The target is a bacterial four-helix bundle protein.

Target sequence: MEKTLKLGDKEYRLHSSLFTIIDYRNVFSTELFSDIKKLEKTKIKKESDLSTAIDTIFRIIYILQRPFNKQSYNDFLMSLDFSILSNHSELENLTNTIGEMLGTFQKGDSPKHPSKSK

Starting minibinder sequence: SPEEAEERKVNPFGVSPKRSARKMYLILFAVGLLMELEALGSPEEKQRIYDSITKSKQEMYDAVRAVYLEAKQ

Structure prediction before any mutation:
Amino acid sequence: MEKTLKLGDKEYRLHSSLFTIIDYRNVFSTELFSDIKKLEKTKIKKESDLSTAIDTIFRIIYILQRPFNKQSYNDFLMSLDFSILSNHSELENLTNTIGEMLGTFQKGDSPKHPSKSK
Amino acid sequence: SPEEAEERKVNPFGVSPKRSARKMYLILFAVGLLMELEALGSPEEKQRIYDSITKSKQEMYDAVRAVYLEAKQ
């Protein structure tokens, strides 16, 4: 599945496939869906819990755009305008986009459904 | 409810895309508010947000919204 995502004044091309899972493991030395599962179950009790959660979220964004821009994860983070955290519509669009791209991994998920959208 | 049942469905890796997206939104929204409150928010206000994030999605929405409305003066 491919989508575009605007974050602040930058536009990113995103790709999700089996490659995404392998690329994430190679880059971060952890498993993509293990990290997402941990994020889903996270209980936030202190600031360090939020820092870990933010890192996971931005690792997912990074890995989805990495096929089109192979800068380092740190360079990617430094390029972001964090004012996006204050903009509700950008946050909603961002997280909805991630959710849709994670949907390519549901049971029987090849991205045939975009052609029959209703 | 059917909507709650749909959100409980997971892929073969044990991930619900809908619940994950919602969780990510709430976390990023809370972080954005906490960053805005860093210089102005009290430790007690920050702790209320942390406690609400760990309790339930609805409690997190309510706590974050309340702190946000107080800070937006």

All structures and binding outcomes here are computed predictions, not measurements.

## Design 1: G14E

With G14E, the binder is predicted to rank below the starting design, our first reference. Binder G14 sits in a loop and only grazes target K37. A glutamate could in principle pair with that lysine, but the variant cannot be placed reliably on the target. Glycine allows backbone angles that other residues resist, and the loop may need that freedom.

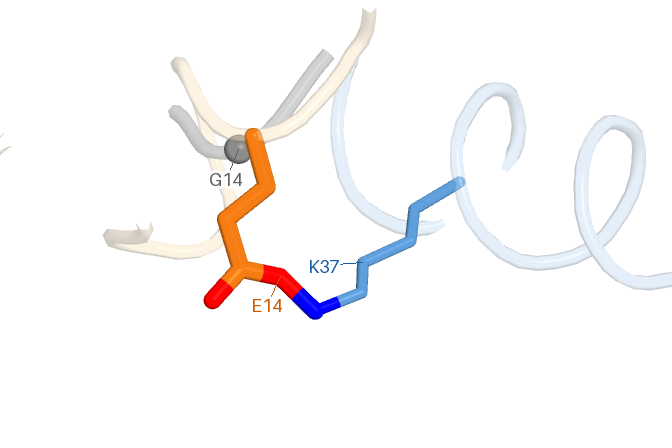
The G14E swap, with the old residue in gray, the new side chain in orange and target K37 in blue. Here and below, any dashes link polar atoms that lie close in one sampled model; the discussion ignores those that don't recur across predictions.

## Design 2: I27Y/L28Y

Versus the reference, I27Y/L28Y is predicted to bind far worse. Both positions lie in binder helix 2, where I27 rests against target L39, A53 and I57, and L28 against target I57, L85 and L91. No dependable structure emerges for the tyrosines. Their bulky rings and polar hydroxyls probably fit this hydrophobic surface poorly, though the two effects cannot be separated.

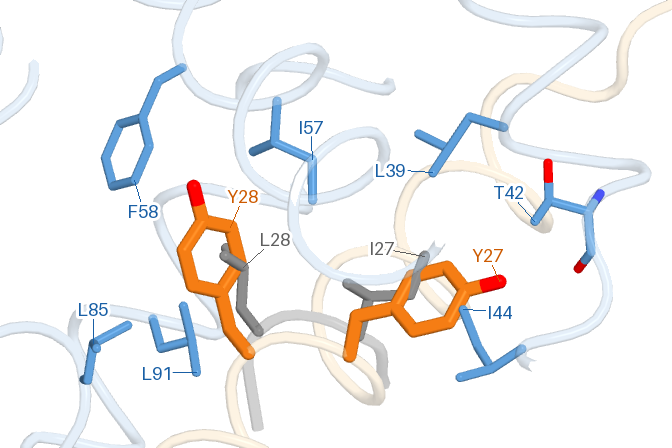
I27Y and L28Y with target L39, I57, L85 and L91.

## Design 3: P17I

Benchmarked against the reference, P17I ranks about equally for predicted binding. P17, in binder helix 2, meets target L102, G103 and Q106. Isoleucine keeps these partners, adds target F33 and G99, and makes a backbone hydrogen bond to Q106. Elsewhere, binder R19 and K23 gain contacts while T54 loses its packing. Extra contacts need not bring an advantage, and the reference keeps its proline.

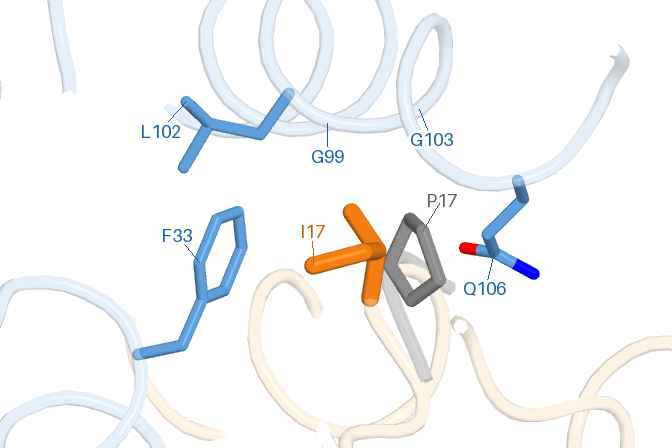
P17I with target F33, G99, L102, G103 and Q106.

## Design 4: K23F

The prediction for K23F is reduced affinity. K23, in binder helix 2, donates a hydrogen bond to the backbone of target T42. The variant's binding geometry is uncertain, but a phenyl ring has no such donor, which may account for the decline.

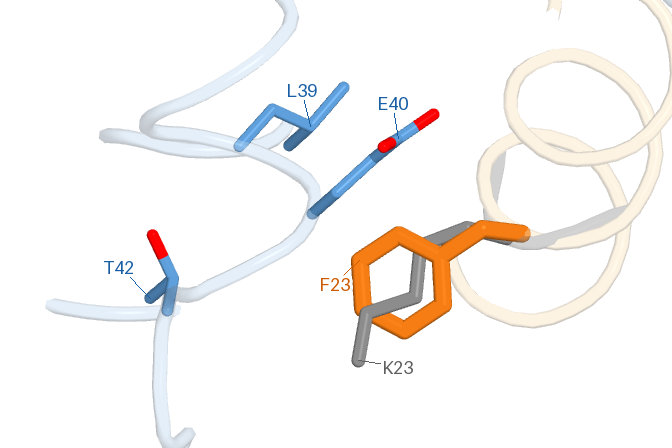
K23F with target L39, E40 and T42.

## Design 5: S20H

In the modelled complex, S20H binds less favorably than the reference. S20, in binder helix 2, lightly brushes target I36 and E40. The histidine's contacts cannot be assigned with confidence. One possibility is that a site with room for serine cannot hold a ring.

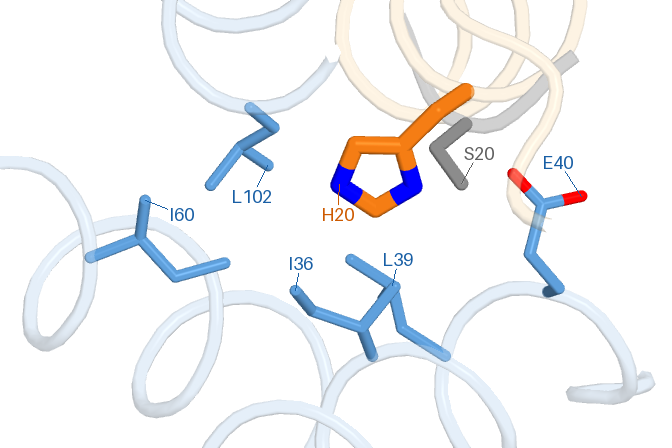
S20H with target I36, L39, E40, I60 and L102.

## Design 6: F13V/K23Q

When F13V/K23Q is introduced, the complex is predicted to be weaker. Binder loop residue F13 lies against target I21 and F33, while binder K23 bonds to the backbone of target T42. Valine offers less hydrophobic surface than phenylalanine, and glutamine is shorter than lysine and uncharged. Either could matter, and there is no trustworthy structure to help decide.

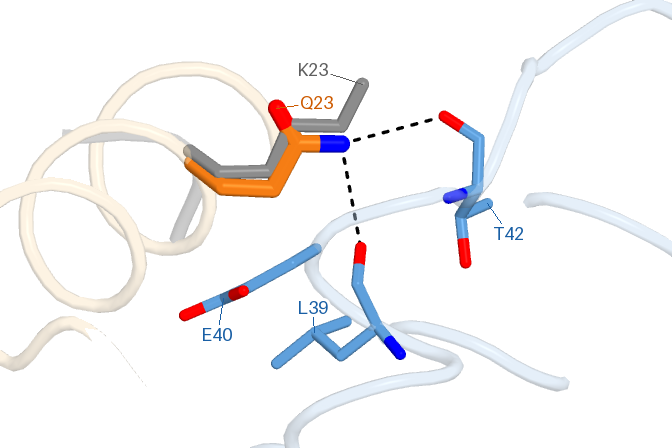
K23Q with target L39, E40 and T42.

## Design 7: I27K/E38Q

With I27K/E38Q, the binder is expected to rank below the reference. In binder helix 2, E38 sits near target E47, so glutamine should relieve a repulsion between like charges. I27K, however, puts a charge where isoleucine meets target L39, A53 and I57. The new arrangement is unresolved, but the cost of burying a lysine plausibly outweighs any relief.

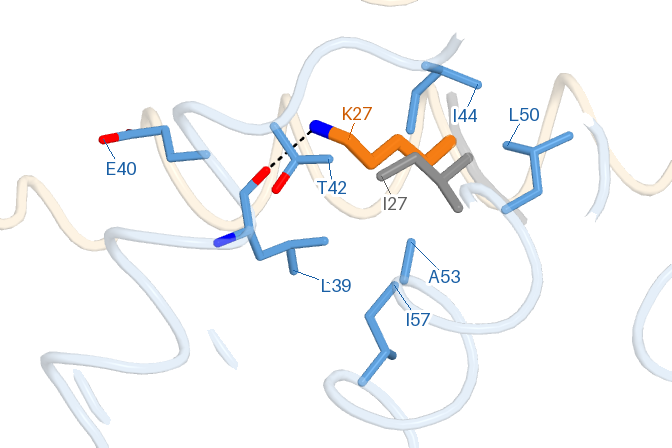
I27K with target residues including L39, A53 and I57.

## Design 8: S16K/L28A

Versus the reference, S16K/L28A is computed to bind worse. Binder loop residue S16 only skims target E40, whereas binder L28 nestles among target I57, L85 and L91. Alanine would leave much of that hydrophobic space empty. This is a reasonable explanation, although the variant's placement is unreliable and the lysine may also contribute.

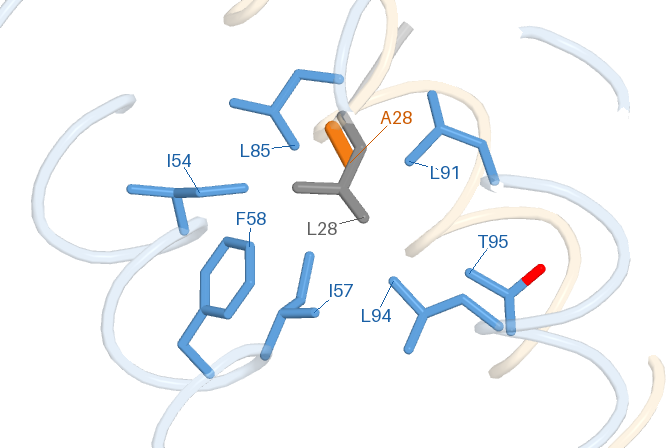
L28A with target residues including I57, L85 and L91.

## Design 9: R19K/L28Y

Set against the reference, R19K/L28Y ranks lower for predicted binding. R19, in binder helix 2, has only marginal contact with target E40, and lysine preserves its charge. L28Y again replaces the leucine facing target I57, L85 and L91, and no convincing complex results. Designs with larger and smaller residues here both lose ground, suggesting that leucine fits well, though each carries a second swap.

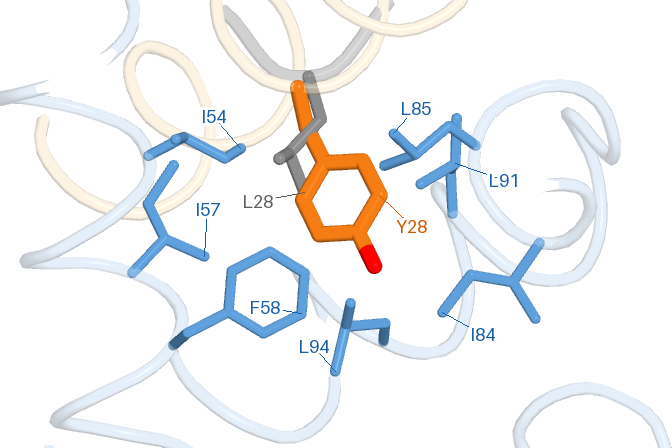
L28Y with target residues including I57, F58, L85 and L91.

## Design 10: S20K

S20K is predicted to reduce affinity. Binder S20 lies just within reach of target I36 and E40, so lysine might seem able to form a salt bridge, but the structure is too uncertain to show one. Since histidine also fares worse here, a preference for a small side chain would fit both results.

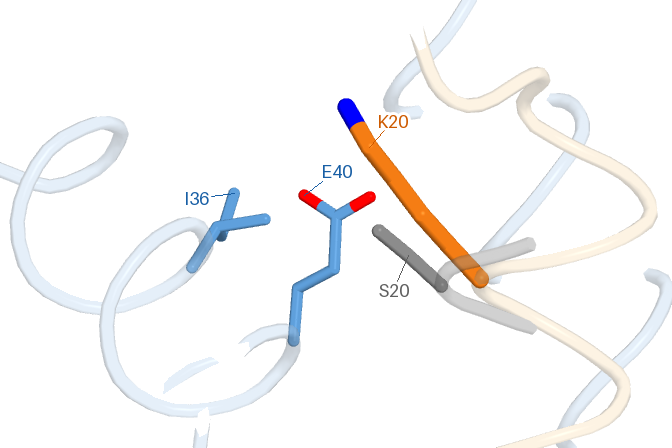
S20K with target I36 and E40.

## Design 11: V10E

In the modelled complex, V10E binds more favorably than the reference. V10, in binder helix 1, has no consistent target partner, whereas E10 forms a backbone-to-backbone hydrogen bond with target K107. Its neighbors engage too: binder E7 makes a backbone hydrogen bond to target Q106, binder N11 also bonds to Q106, and binder R8 forms a salt bridge with target E40. Binder N11 and P17 lose their packing against target F105 and G103, respectively.

Because E10 bonds through its backbone, the side chain probably acts indirectly, perhaps because glutamate suits an exposed helical position better than branched valine does. This design becomes the reference.

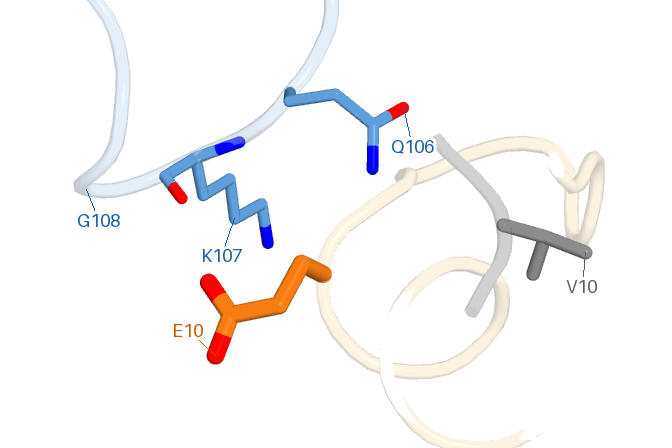
V10E with target Q106, K107 and G108, the old binder overlaid on the new pose.

## Design 12: P43E/K46R

When P43E/K46R is introduced, the complex is predicted to be much tighter. Both positions are in binder helix 3. Position 43 has no lasting target contact before or after. Binder K46 forms a salt bridge with target E47, which the arginine gives up without finding another steady partner.

The gains appear elsewhere. Binder K23 bonds to the backbone of target E40, and in binder helix 4, V64 meets target L50 and V67 meets target K46. Meanwhile, binder I27 leaves target A53, and binder V31 leaves target L50 and I54. Contacts at the swapped positions do not explain so large a gain. The helices may settle differently, but neither swap can be credited alone. Both join V10E in the new reference.

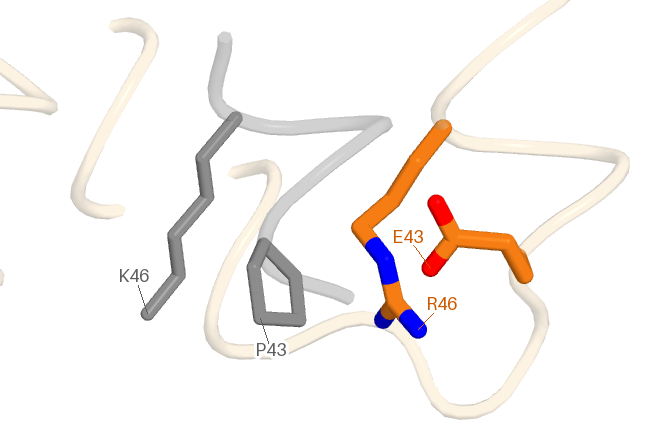
P43E and K46R, with the old binder overlaid on the new pose and no target residue near enough to draw.

## Design 13: E10Y/V15E

With E10Y/V15E, the binder is predicted to rank far below the reference. Binder E10 bonds to the backbone of target K107, and binder loop residue V15 sits against target F33, I36 and K37. The variant has no well-defined position on the target. A carboxylate on the largely hydrophobic patch under V15 is probably costly, and tyrosine may also undo the benefit of E10.

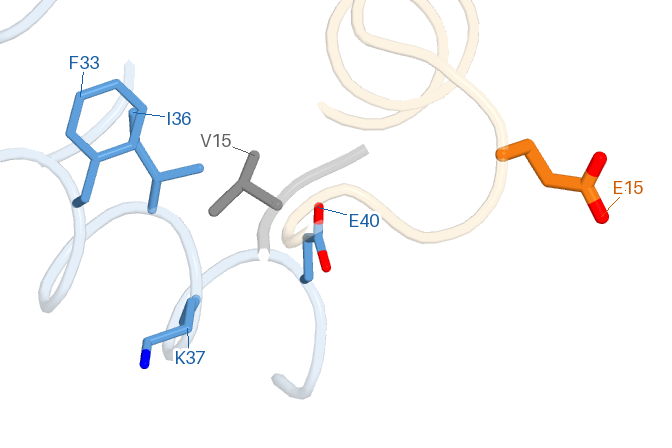
V15E with target F33, I36, K37 and E40, the variant overlaid on the earlier design's pose.

## Design 14: F13Y/Y25F

Versus the reference, F13Y/Y25F is predicted to bind about equally well. At binder position 13, tyrosine keeps the contact with target F33 but loses target I21. In binder helix 2, F25 covers target L91, E92 and T95 just as Y25 does, suggesting that the ring matters more than its hydroxyl. Neither swap is carried forward.

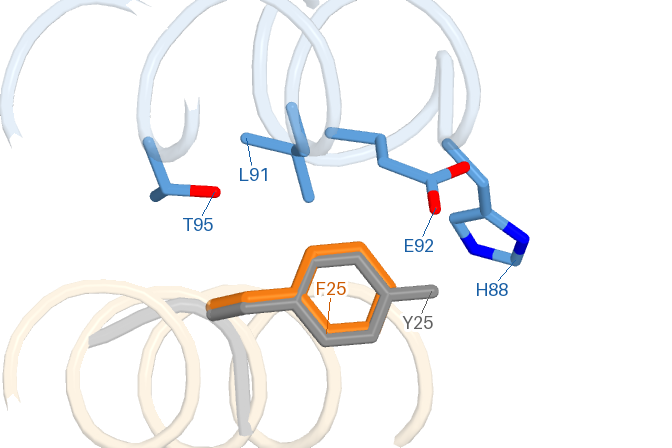
Y25F with target H88, L91, E92 and T95.

## Design 15: V15A/A21H

Benchmarked against the reference, V15A/A21H ranks far lower for predicted binding. Shortening binder V15 to alanine keeps target K37 but gives up F33 and I36. In binder helix 2, H21 presses against target T95 and G99, which A21 scarcely reaches. Binder E36 gains target S86, but binder P17 loses target L102, and binder S20 and K23 lose their hydrogen bonds to target E40.

Lost hydrophobic packing at position 15 would agree with design 13, although the histidine could also be nudging helix 2 out of place.

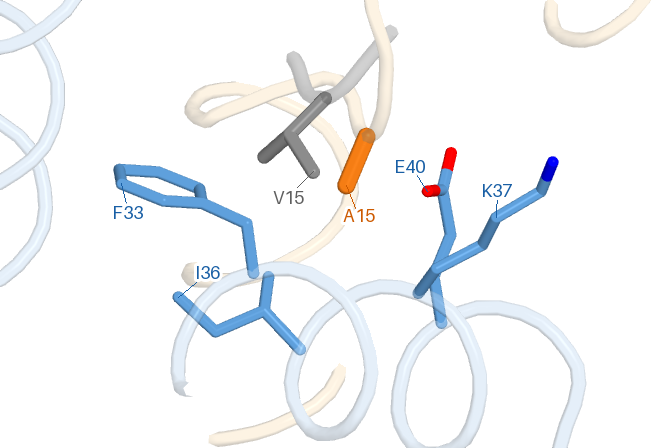
V15A with target F33, I36, K37 and E40.

## Design 16: E7T/S16I

The prediction for E7T/S16I is sharply reduced affinity. In the reference, binder E7 in helix 1 and S16 in the loop make backbone hydrogen bonds to target Q106 and E40, respectively. Both replacements branch close to the backbone and may disturb the geometry those bonds need. Without a reliable structure for the variant, this remains an inference.

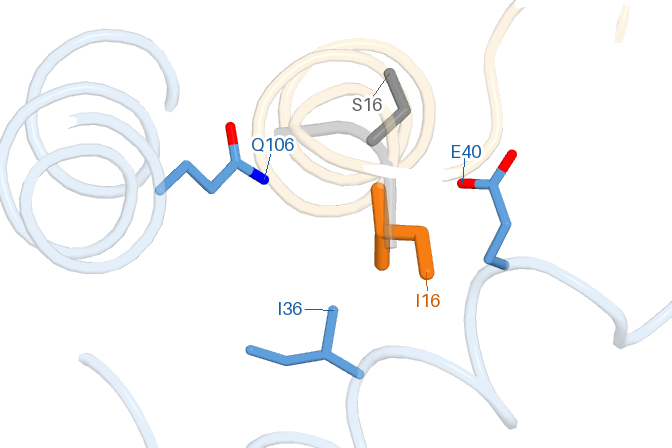
S16I with target I36, E40 and Q106.

## Design 17: P12E

In the modelled complex, P12E binds about as favorably as the reference. Binder loop residue P12 makes glancing contact with target F105, and glutamate lies more fully against that ring. The loop apparently tolerates losing proline's rigidity, but the closer contact brings no clear benefit, so the reference stands.

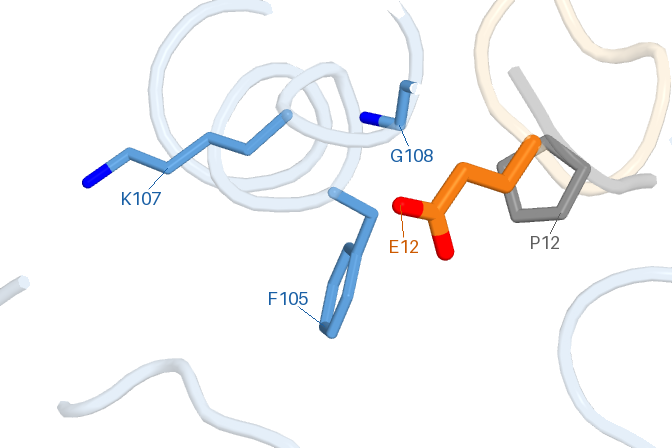
P12E with target F105, K107 and G108.

## What the target wants from a binder

The best design is design 12, which carries V10E/P43E/K46R and ranks far above the start for predicted binding, with a confidently modelled interface.

Final sequence: SPEEAEERKENPFGVSPKRSARKMYLILFAVGLLMELEALGSEEERQRIYDSITKSKQEMYDAVRAVYLEAKQ

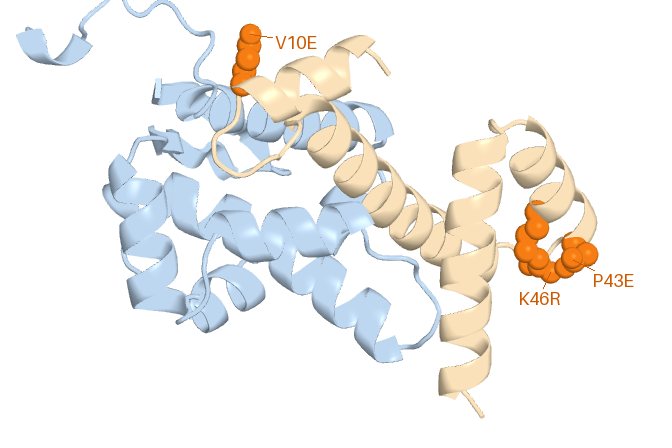
The whole final complex, with the target in pale blue, the binder in pale orange and side chains that differ from the start as orange spheres.

The predictions favor a hydrophobic face on binder helix 2. M24 meets target L39, I57 and I98, I27 meets target I57, and L28 meets target I57, L85 and L91. Medium-sized aliphatic side chains appear to suit positions 27 and 28. Aromatic residues extend this face, with tyrosine or phenylalanine at 25 over target L91, E92 and T95, and F29 against target H88. Position 17 accepts proline or isoleucine.

In the preceding binder loop, the predictions favor an aromatic ring at 13, glycine at 14 and valine at 15, near target F33, I36 and K37. Polar contacts surround this packing. Binder E7, E10 and N11 engage target Q106 or K107, while binder R8, S16, S20 and K23 converge on target E40, with K23 also bonding to the backbone of target T42. Binder E43 and R46 are favored as a pair despite making no steady contact, and with them binder V64 and V67 cover target L50 and I44 through E47.

The predictions argue against glutamate at binder position 14, large side chains at 20 and phenylalanine at 23. With less certainty, because the swaps come in pairs, they also discourage charging or shrinking V15, placing tyrosine or lysine at 27, placing tyrosine or alanine at 28, and adding branching near the backbone at 7 and 16.